The target was a methyltransferase from Hyphomicrobiales, or possibly one domain of it. Its binding site consisted mostly of loops, with a small contribution from helical residues, and the binder was a nanobody of 117 residues. All structures and binding effects described here were predicted by computation, and none was measured.

Target sequence: MHRAARTFLIVIIAGVILFGQRWYSYVTNKTSPYDEAGMELNSAMPLPIRKWGCDKLHETFTNALPPNGCRAEDGKSWM

Starting nanobody: EVQLVESGGGLVQPGGSLTLSCAASGFTVSNAMMAWYRQAPGKKRELVAYITVDGTTNYMKSVKGRFTISRDNAKNSVYLQMNSLRAEDTAVYYCAAYDYARDDSYWGQGTLVTVSS

This is the structural model for those sequences.
């Protein structure tokens, strides 16, 4: 394997780990569903991952207004 | 009993300004995420702005720079200053809250804002 290709792969893997840990920390947090960076990161996730994250937040903050990225089509319910 | 009572809506010309007020009772706005939503005729309700317990604010893209949300803990009230109003801002505006102490959300009944020449 070329050194440049290995270095590129290591950078990609590190990035996935870093963003994955930040996202997981957000969706499992017990403090607030409205963390700005967390909402941006979860909103950028593919639908299956975003739905899972929104469900985790909804379990924790059962009666909260849904954060950005977790609103249903009516604009006020959880997805 | 919890209540959110909006006021300040009305008819205004394009480019004009309006201040919406939301008076809360039955809970403390300083321990809540406070928000303004709006619903235009034939459209889905959308989040316009919110302010968190720590004072962080967020705005929908189309109103950023024109609208300002603020909170007055002494009056237990939240405000939406709307400047440079456009026809597309015409809607019923709703005050909403998530009360962390009770893990509960509340909605006001809305105030109509009409932007028309």
């Amino acid at each position: 394997m070329h050194r440049a290709a290995r270095t590129f792969l290591i950078v990609i893997i590190a990035g996935v780990i870093l963003f994955g840990q930040r996202w997981y920390s957000y969706v499992t947090n017990k403090t607030s569903p409205y963390d700005e960076a967390g909402m941006e990161l979860n909103s950028a996730m593919p639908l299956p991952i975003r739905k899972w994250g929104c469900d985790k937040l909804h379990e924790t903050f059962t009666n909260a207004l849904p954060p950005n990225g977790c609103r249903a089509e009516d604009g006020k319910s959880w997805m | 009993e919890v209540q959110l009572v909006e006021s300040g809506g009305g008819l205004v010309q394009p480019g004009g300004s309006l201040t919406l007020s939301c008076a809360a009772s039955g809970f403390t706005v300083s321990n809540a995420m406070m928000a303004w939503y709006r619903q235009a005729p034939g459209k889905k309700r959308e989040l316009v702005a919110y302010i968190t317990v720590d004072g962080t604010t967020n705005y929908m893209k189309s109103v950023k720079g024109r609208f300002t949300i603020s909170r007055d803990n002494a009056k237990n009230s939240v405000y939406l200053q709307m400047n440079s109003l456009r026809a597309e801002d015409t809607a019923v505006y709703y005050c909403a809250a998530y009360d962390y102490a009770r893990d509960d959300s509340y909605w006001g009944q809305g105030t109509l804002v009409t932007v028309s020449s």

Residues are numbered sequentially along each chain, without an antibody numbering scheme. In the starting model, the binder's CDR3 lay against target S32, Y34 and the N63 to L65 loop. CDR1 touched target Y34 and L65, CDR2 met M39, and the framework reached R71, E73 and K76. Each variant was made from the best design so far and compared with it, and its mutations were kept only if it improved on that design.

The first variant combined Y98->R and S105->M in CDR3. Y98 had rested on target N63 and A64, while S105 hydrogen-bonded to the backbone of target N63 and L65. The result was a large predicted loss. No reliable complex emerged, but the pair removed both an aromatic ring and a small hydrogen-bonding side chain, and either could have mattered.

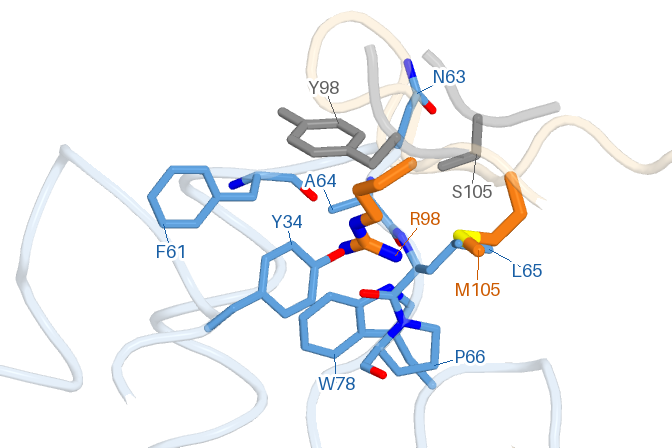
Y98->R and S105->M are laid onto the earlier pose near target N63, A64 and L65, with old side chains gray, new ones orange and target residues blue. Dashes in these pictures mark polar contacts in a single prediction; some don't hold up in repeat predictions, and the text doesn't count them.

In CDR2, T56->S and N58->D changed two residues that grazed target E36, with N58 also brushing target N68. A predicted loss followed, and the binder's placement became uncertain. The new aspartate may have been repelled by E36, although its effect could not be separated from that of the serine.

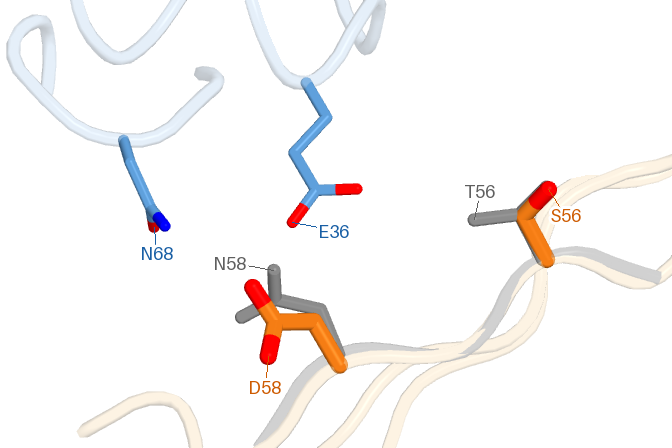
T56->S and N58->D are laid onto the earlier pose beside target E36 and N68.

M33->I in CDR1 was paired with D103->F in CDR3. M33 had packed against target Y34 and L65, and the backbone of D103 hydrogen-bonded to target N63. Together they gave a large predicted loss, with no dependable structure. A branched isoleucine might have fitted poorly, or a phenyl ring in place of aspartate might have disturbed CDR3.

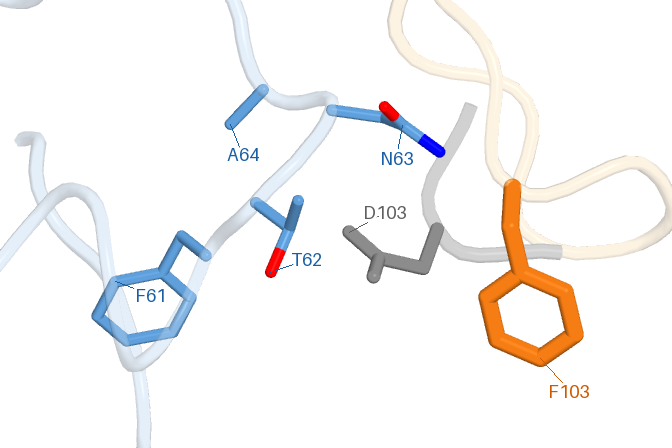
D103->F is shown with target F61, T62, N63 and A64.

A96->S added a hydroxyl to a CDR3 residue in light contact with target L65. The predicted loss was large. The new contacts could not be established, but a polar group was probably costly so close to a leucine side chain, which offers no hydrogen-bonding partner.

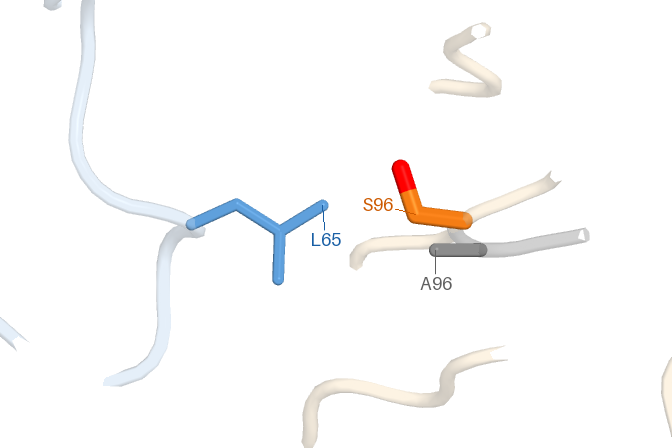
A96->S is shown beside target L65.

D103->Y and D104->L replaced neighboring CDR3 aspartates, the first bonded through its backbone to target N63 and the second only skimming it. This variant showed a large predicted loss and could not be placed with confidence. Exchanging two small charged residues for bulkier, more hydrophobic ones may have reshaped the loop.

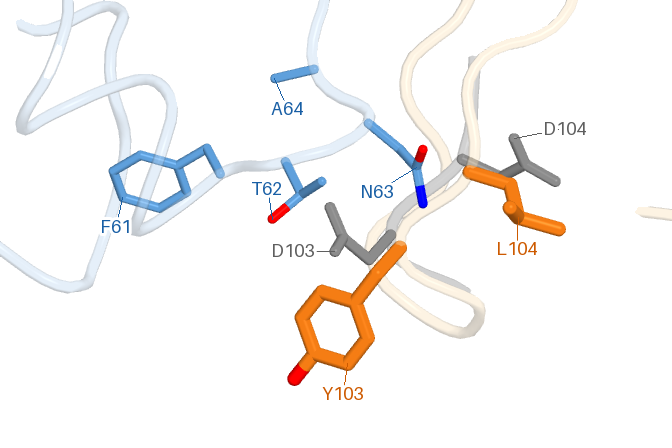
D103->Y and D104->L appear alongside target F61 to A64.

Y50->F and N58->I each removed a polar group from CDR2, where Y50 had leaned on target M39 and N58 lay at the edge of target E36 and N68. The pair produced a large predicted loss. No trustworthy pose remained; one possibility is that the surface around E36 needed a polar partner.

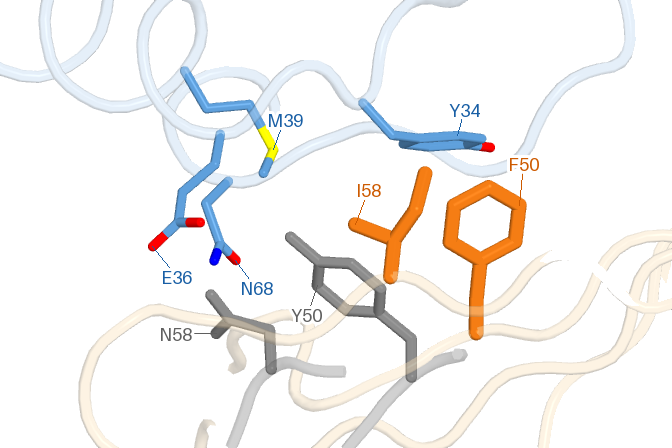
Y50->F and N58->I are shown with target Y34, E36, M39 and N68.

A97->I and D104->T altered CDR3 residues that made only glancing contact with target L65 and N63, respectively. The outcome was a predicted loss, and the binding geometry was unresolved. Such faint original contacts did not explain the result.

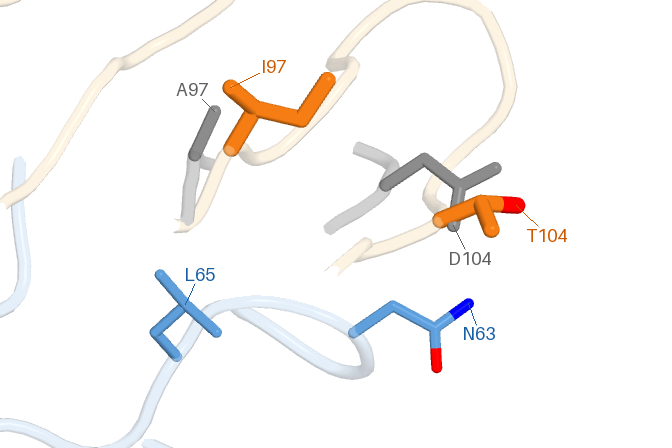
A97->I and D104->T appear near target N63 and L65.

Y50->T put a short, branched side chain in place of the ring that lay on target M39. It brought a large predicted loss and no reliable complex. Threonine retains a hydroxyl, but it probably could not match the reach or packing surface of tyrosine.

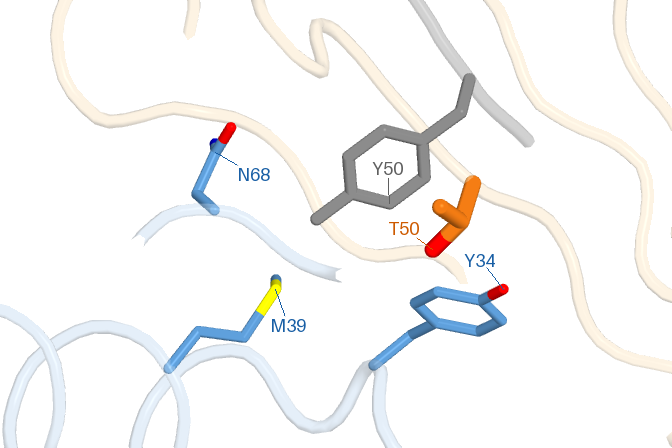
Y50->T is shown with target Y34, M39 and N68.

Y98->H exchanged the ring against target N63 and A64 for a smaller, more polar one. A loss was predicted. Although the new contacts were uncertain, the result suggested that aromatic character alone was insufficient here, and that the size or hydrophobic face of tyrosine mattered.

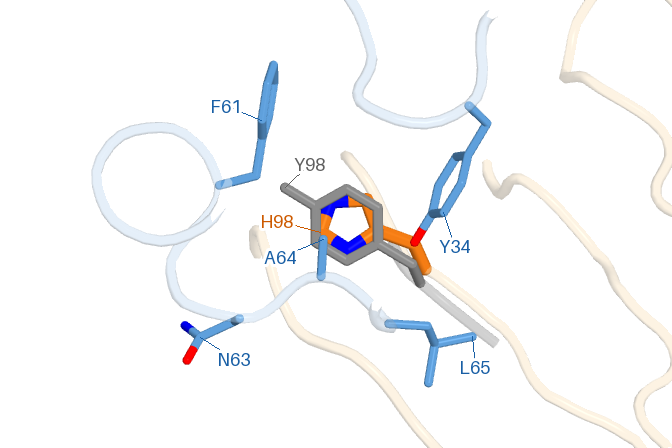
Y98->H is shown among target Y34, N63, A64 and L65.

Y100->F removed the hydroxyl from a CDR3 tyrosine that hydrogen-bonded to target S32 and packed against target Y34. This gave a large predicted gain, and the variant became the best design so far. F100 lacked the hydrogen bond but lay against target S32, P33 and Y34. A hydroxyl must shed water to enter an interface, and its new bond does not always repay that cost. Without it, the ring was probably freer to settle against this loop.

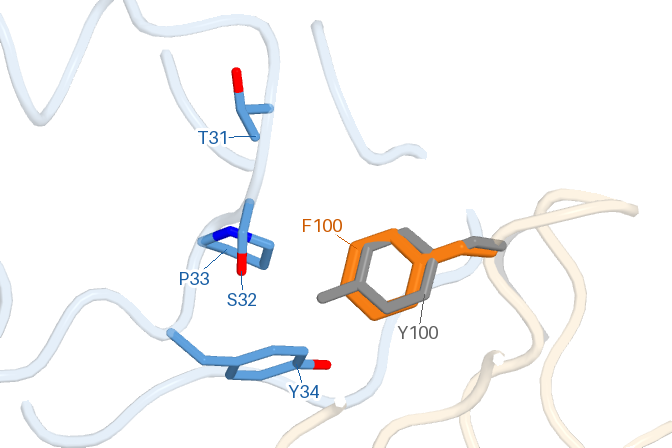
Y100->F is shown against target T31, S32, P33 and Y34.

With F100 carried forward, F100->W enlarged the ring that covered target S32, P33 and Y34. A large predicted loss resulted, leaving no convincing pose. The indole may have been too bulky for the space that phenylalanine occupied.

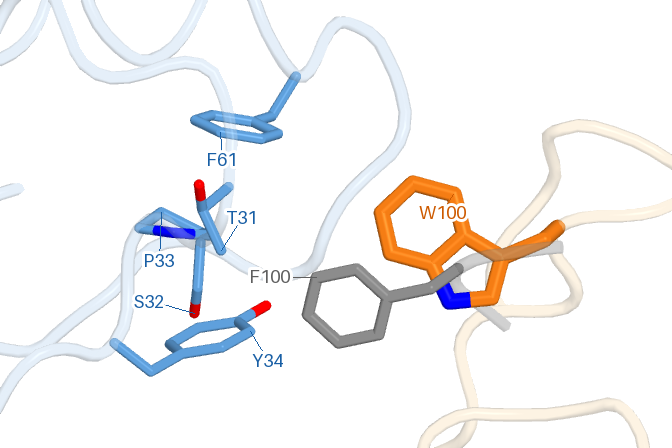
F100->W appears with target T31 to Y34 and F61.

M33->F was combined with T56->S. The methionine had contacted target Y34 and L65, whereas the threonine only grazed target E36. The pair yielded a predicted gain, and both mutations joined F100 in the best design so far. F33 kept the methionine's partners, and S56 had no stable contact with the target. Elsewhere, binder Y50 gained a hydrogen bond to target E36, while binder D103 lost one to the backbone of target N63. A rigid ring may have packed better against Y34 and L65, but neither mutation was tested alone.

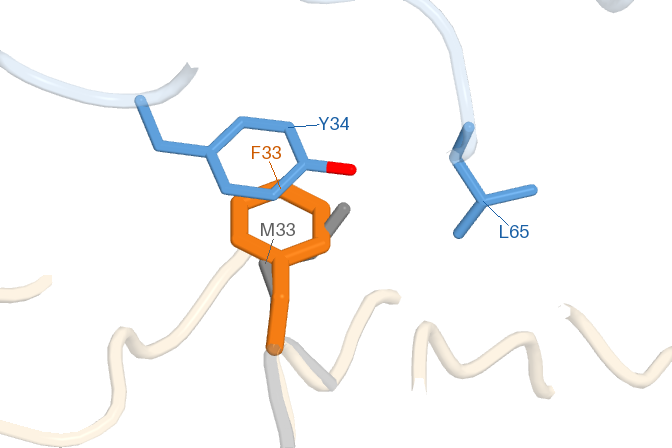
M33->F is shown with target Y34 and L65.

F33->Y added a hydroxyl to the ring against target Y34 and L65, while N58->I replaced a residue just touching target E36. The prediction was a large loss, with the binder's position in doubt. The hydroxyl may have been unwelcome in a hydrophobic contact. However, N58->I had also appeared in an earlier losing pair and could have been responsible.

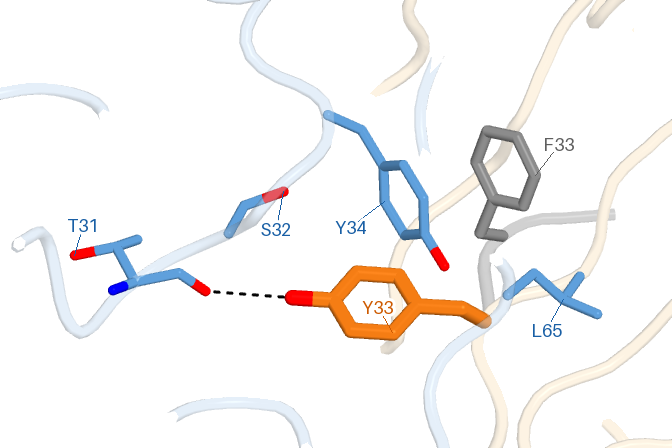
F33->Y is shown near target T31, S32, Y34 and L65.

Y98->V shortened a side chain that by now touched target Y34, N63, A64 and L65. It caused a large predicted loss, and no dependable complex was obtained. Valine was probably too small to span the two target loops as tyrosine had.

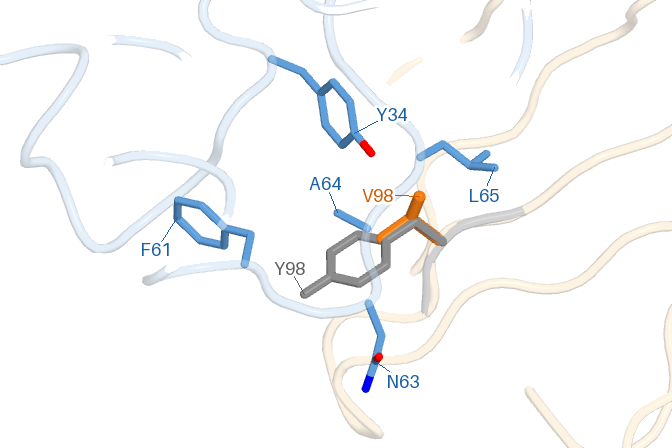
Y98->V is laid onto the earlier pose among target Y34, N63, A64 and L65.

F100->L substituted an aliphatic side chain for the ring on target S32, P33 and Y34. Here the predicted loss was large. L100 retained only the S32 contact. Binder S105 also lost its hydrogen bond to the backbone of target L65, although binder D103 regained one to the backbone of target N63. Hydrophobicity alone seemed insufficient, since leucine did not cover P33 and Y34 as the flat ring had.

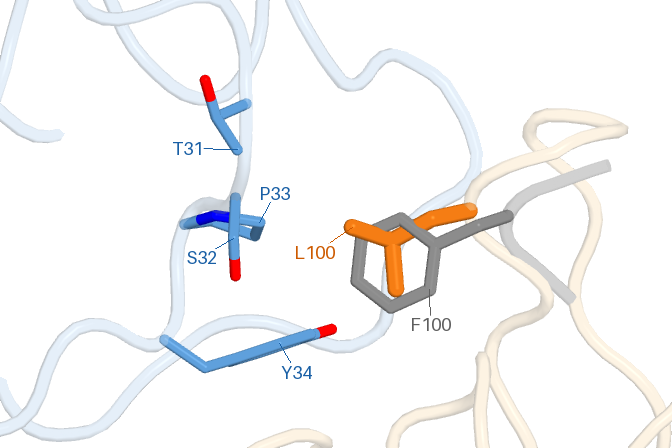
F100->L is shown against target T31, S32, P33 and Y34.

S105->D introduced a charge where serine had hydrogen-bonded to the backbone of target N63 and L65 and packed against L65; its own backbone also bonded to that of N63. The variant registered a large predicted loss and had no credible pose. A charged aspartate cannot donate a hydrogen bond from its side chain as serine can, and it was probably costly to bury.

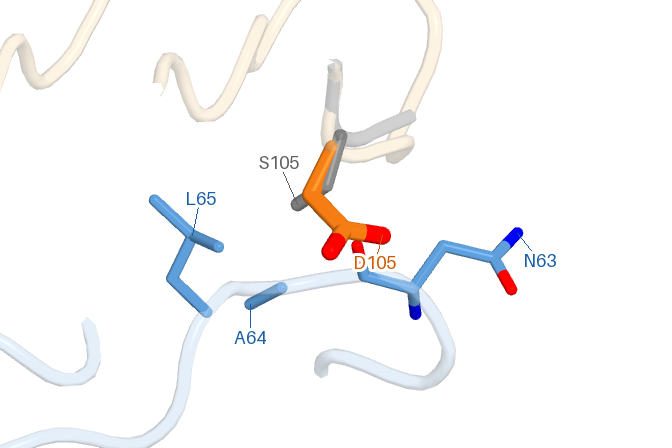
S105->D is laid onto the earlier pose beside target N63, A64 and L65.

S105->V placed a small nonpolar side chain at the same position, removing the hydroxyl that bonded to the backbone of target N63 and L65. A large loss was predicted. V105 packed against target A64 and L65 but made none of the serine's hydrogen bonds. Binder D103 gained packing on target N63, while binder R45 lost its backbone bond to target D74 and binder A96 lost its packing on L65. Nonpolar contact apparently could not replace the hydrogen bonds, and the branched side chain may have shifted the binder.

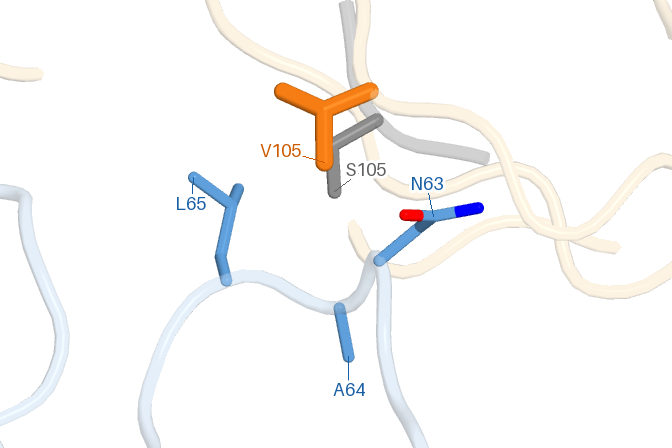
S105->V is shown with target N63, A64 and L65.

The best design overall carried M33->F, T56->S and Y100->F. It represented a large predicted gain over the starting nanobody, and its interface was modelled with moderate confidence.

Final nanobody: EVQLVESGGGLVQPGGSLTLSCAASGFTVSNAFMAWYRQAPGKKRELVAYITVDGSTNYMKSVKGRFTISRDNAKNSVYLQMNSLRAEDTAVYYCAAYDFARDDSYWGQGTLVTVSS

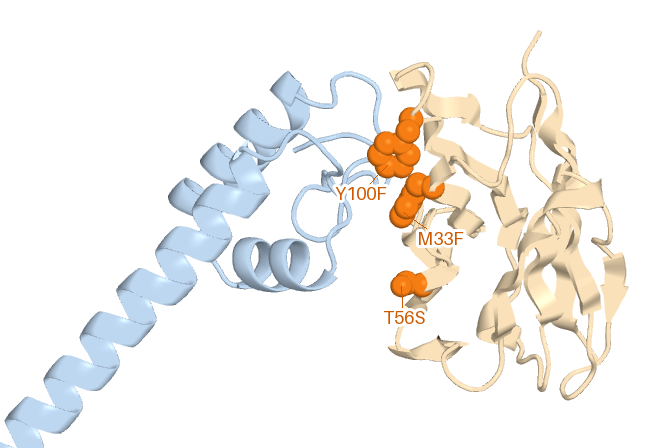
The whole final complex is shown with the target pale blue, the binder pale orange and the side chains that differ from the start as orange spheres.

Taken together, the predictions favored closely fitted aromatic side chains around target Y34 and L65. Binder position 100 preferred phenylalanine against target S32 to Y34, over tyrosine, tryptophan or leucine. Position 98 favored a tyrosine bridging both loops over histidine or valine. Phenylalanine suited position 33, although its gain was shared with T56->S. Beside target L65, small residues were preferred: alanine at binder position 96, and at 105 a serine able to hydrogen-bond to the target backbone.

Around this core, the favored design kept binder Y50 within hydrogen-bonding reach of target E36. Framework residues K44, R45, L47 and W107 contacted the target's R71 to K76 stretch, but were never varied. The predictions argued against shortening Y50, adding a hydroxyl at 96, or putting a charged or nonpolar side chain at 105. They also favored retaining binder N58, D103 and D104, though that evidence came only from paired mutations.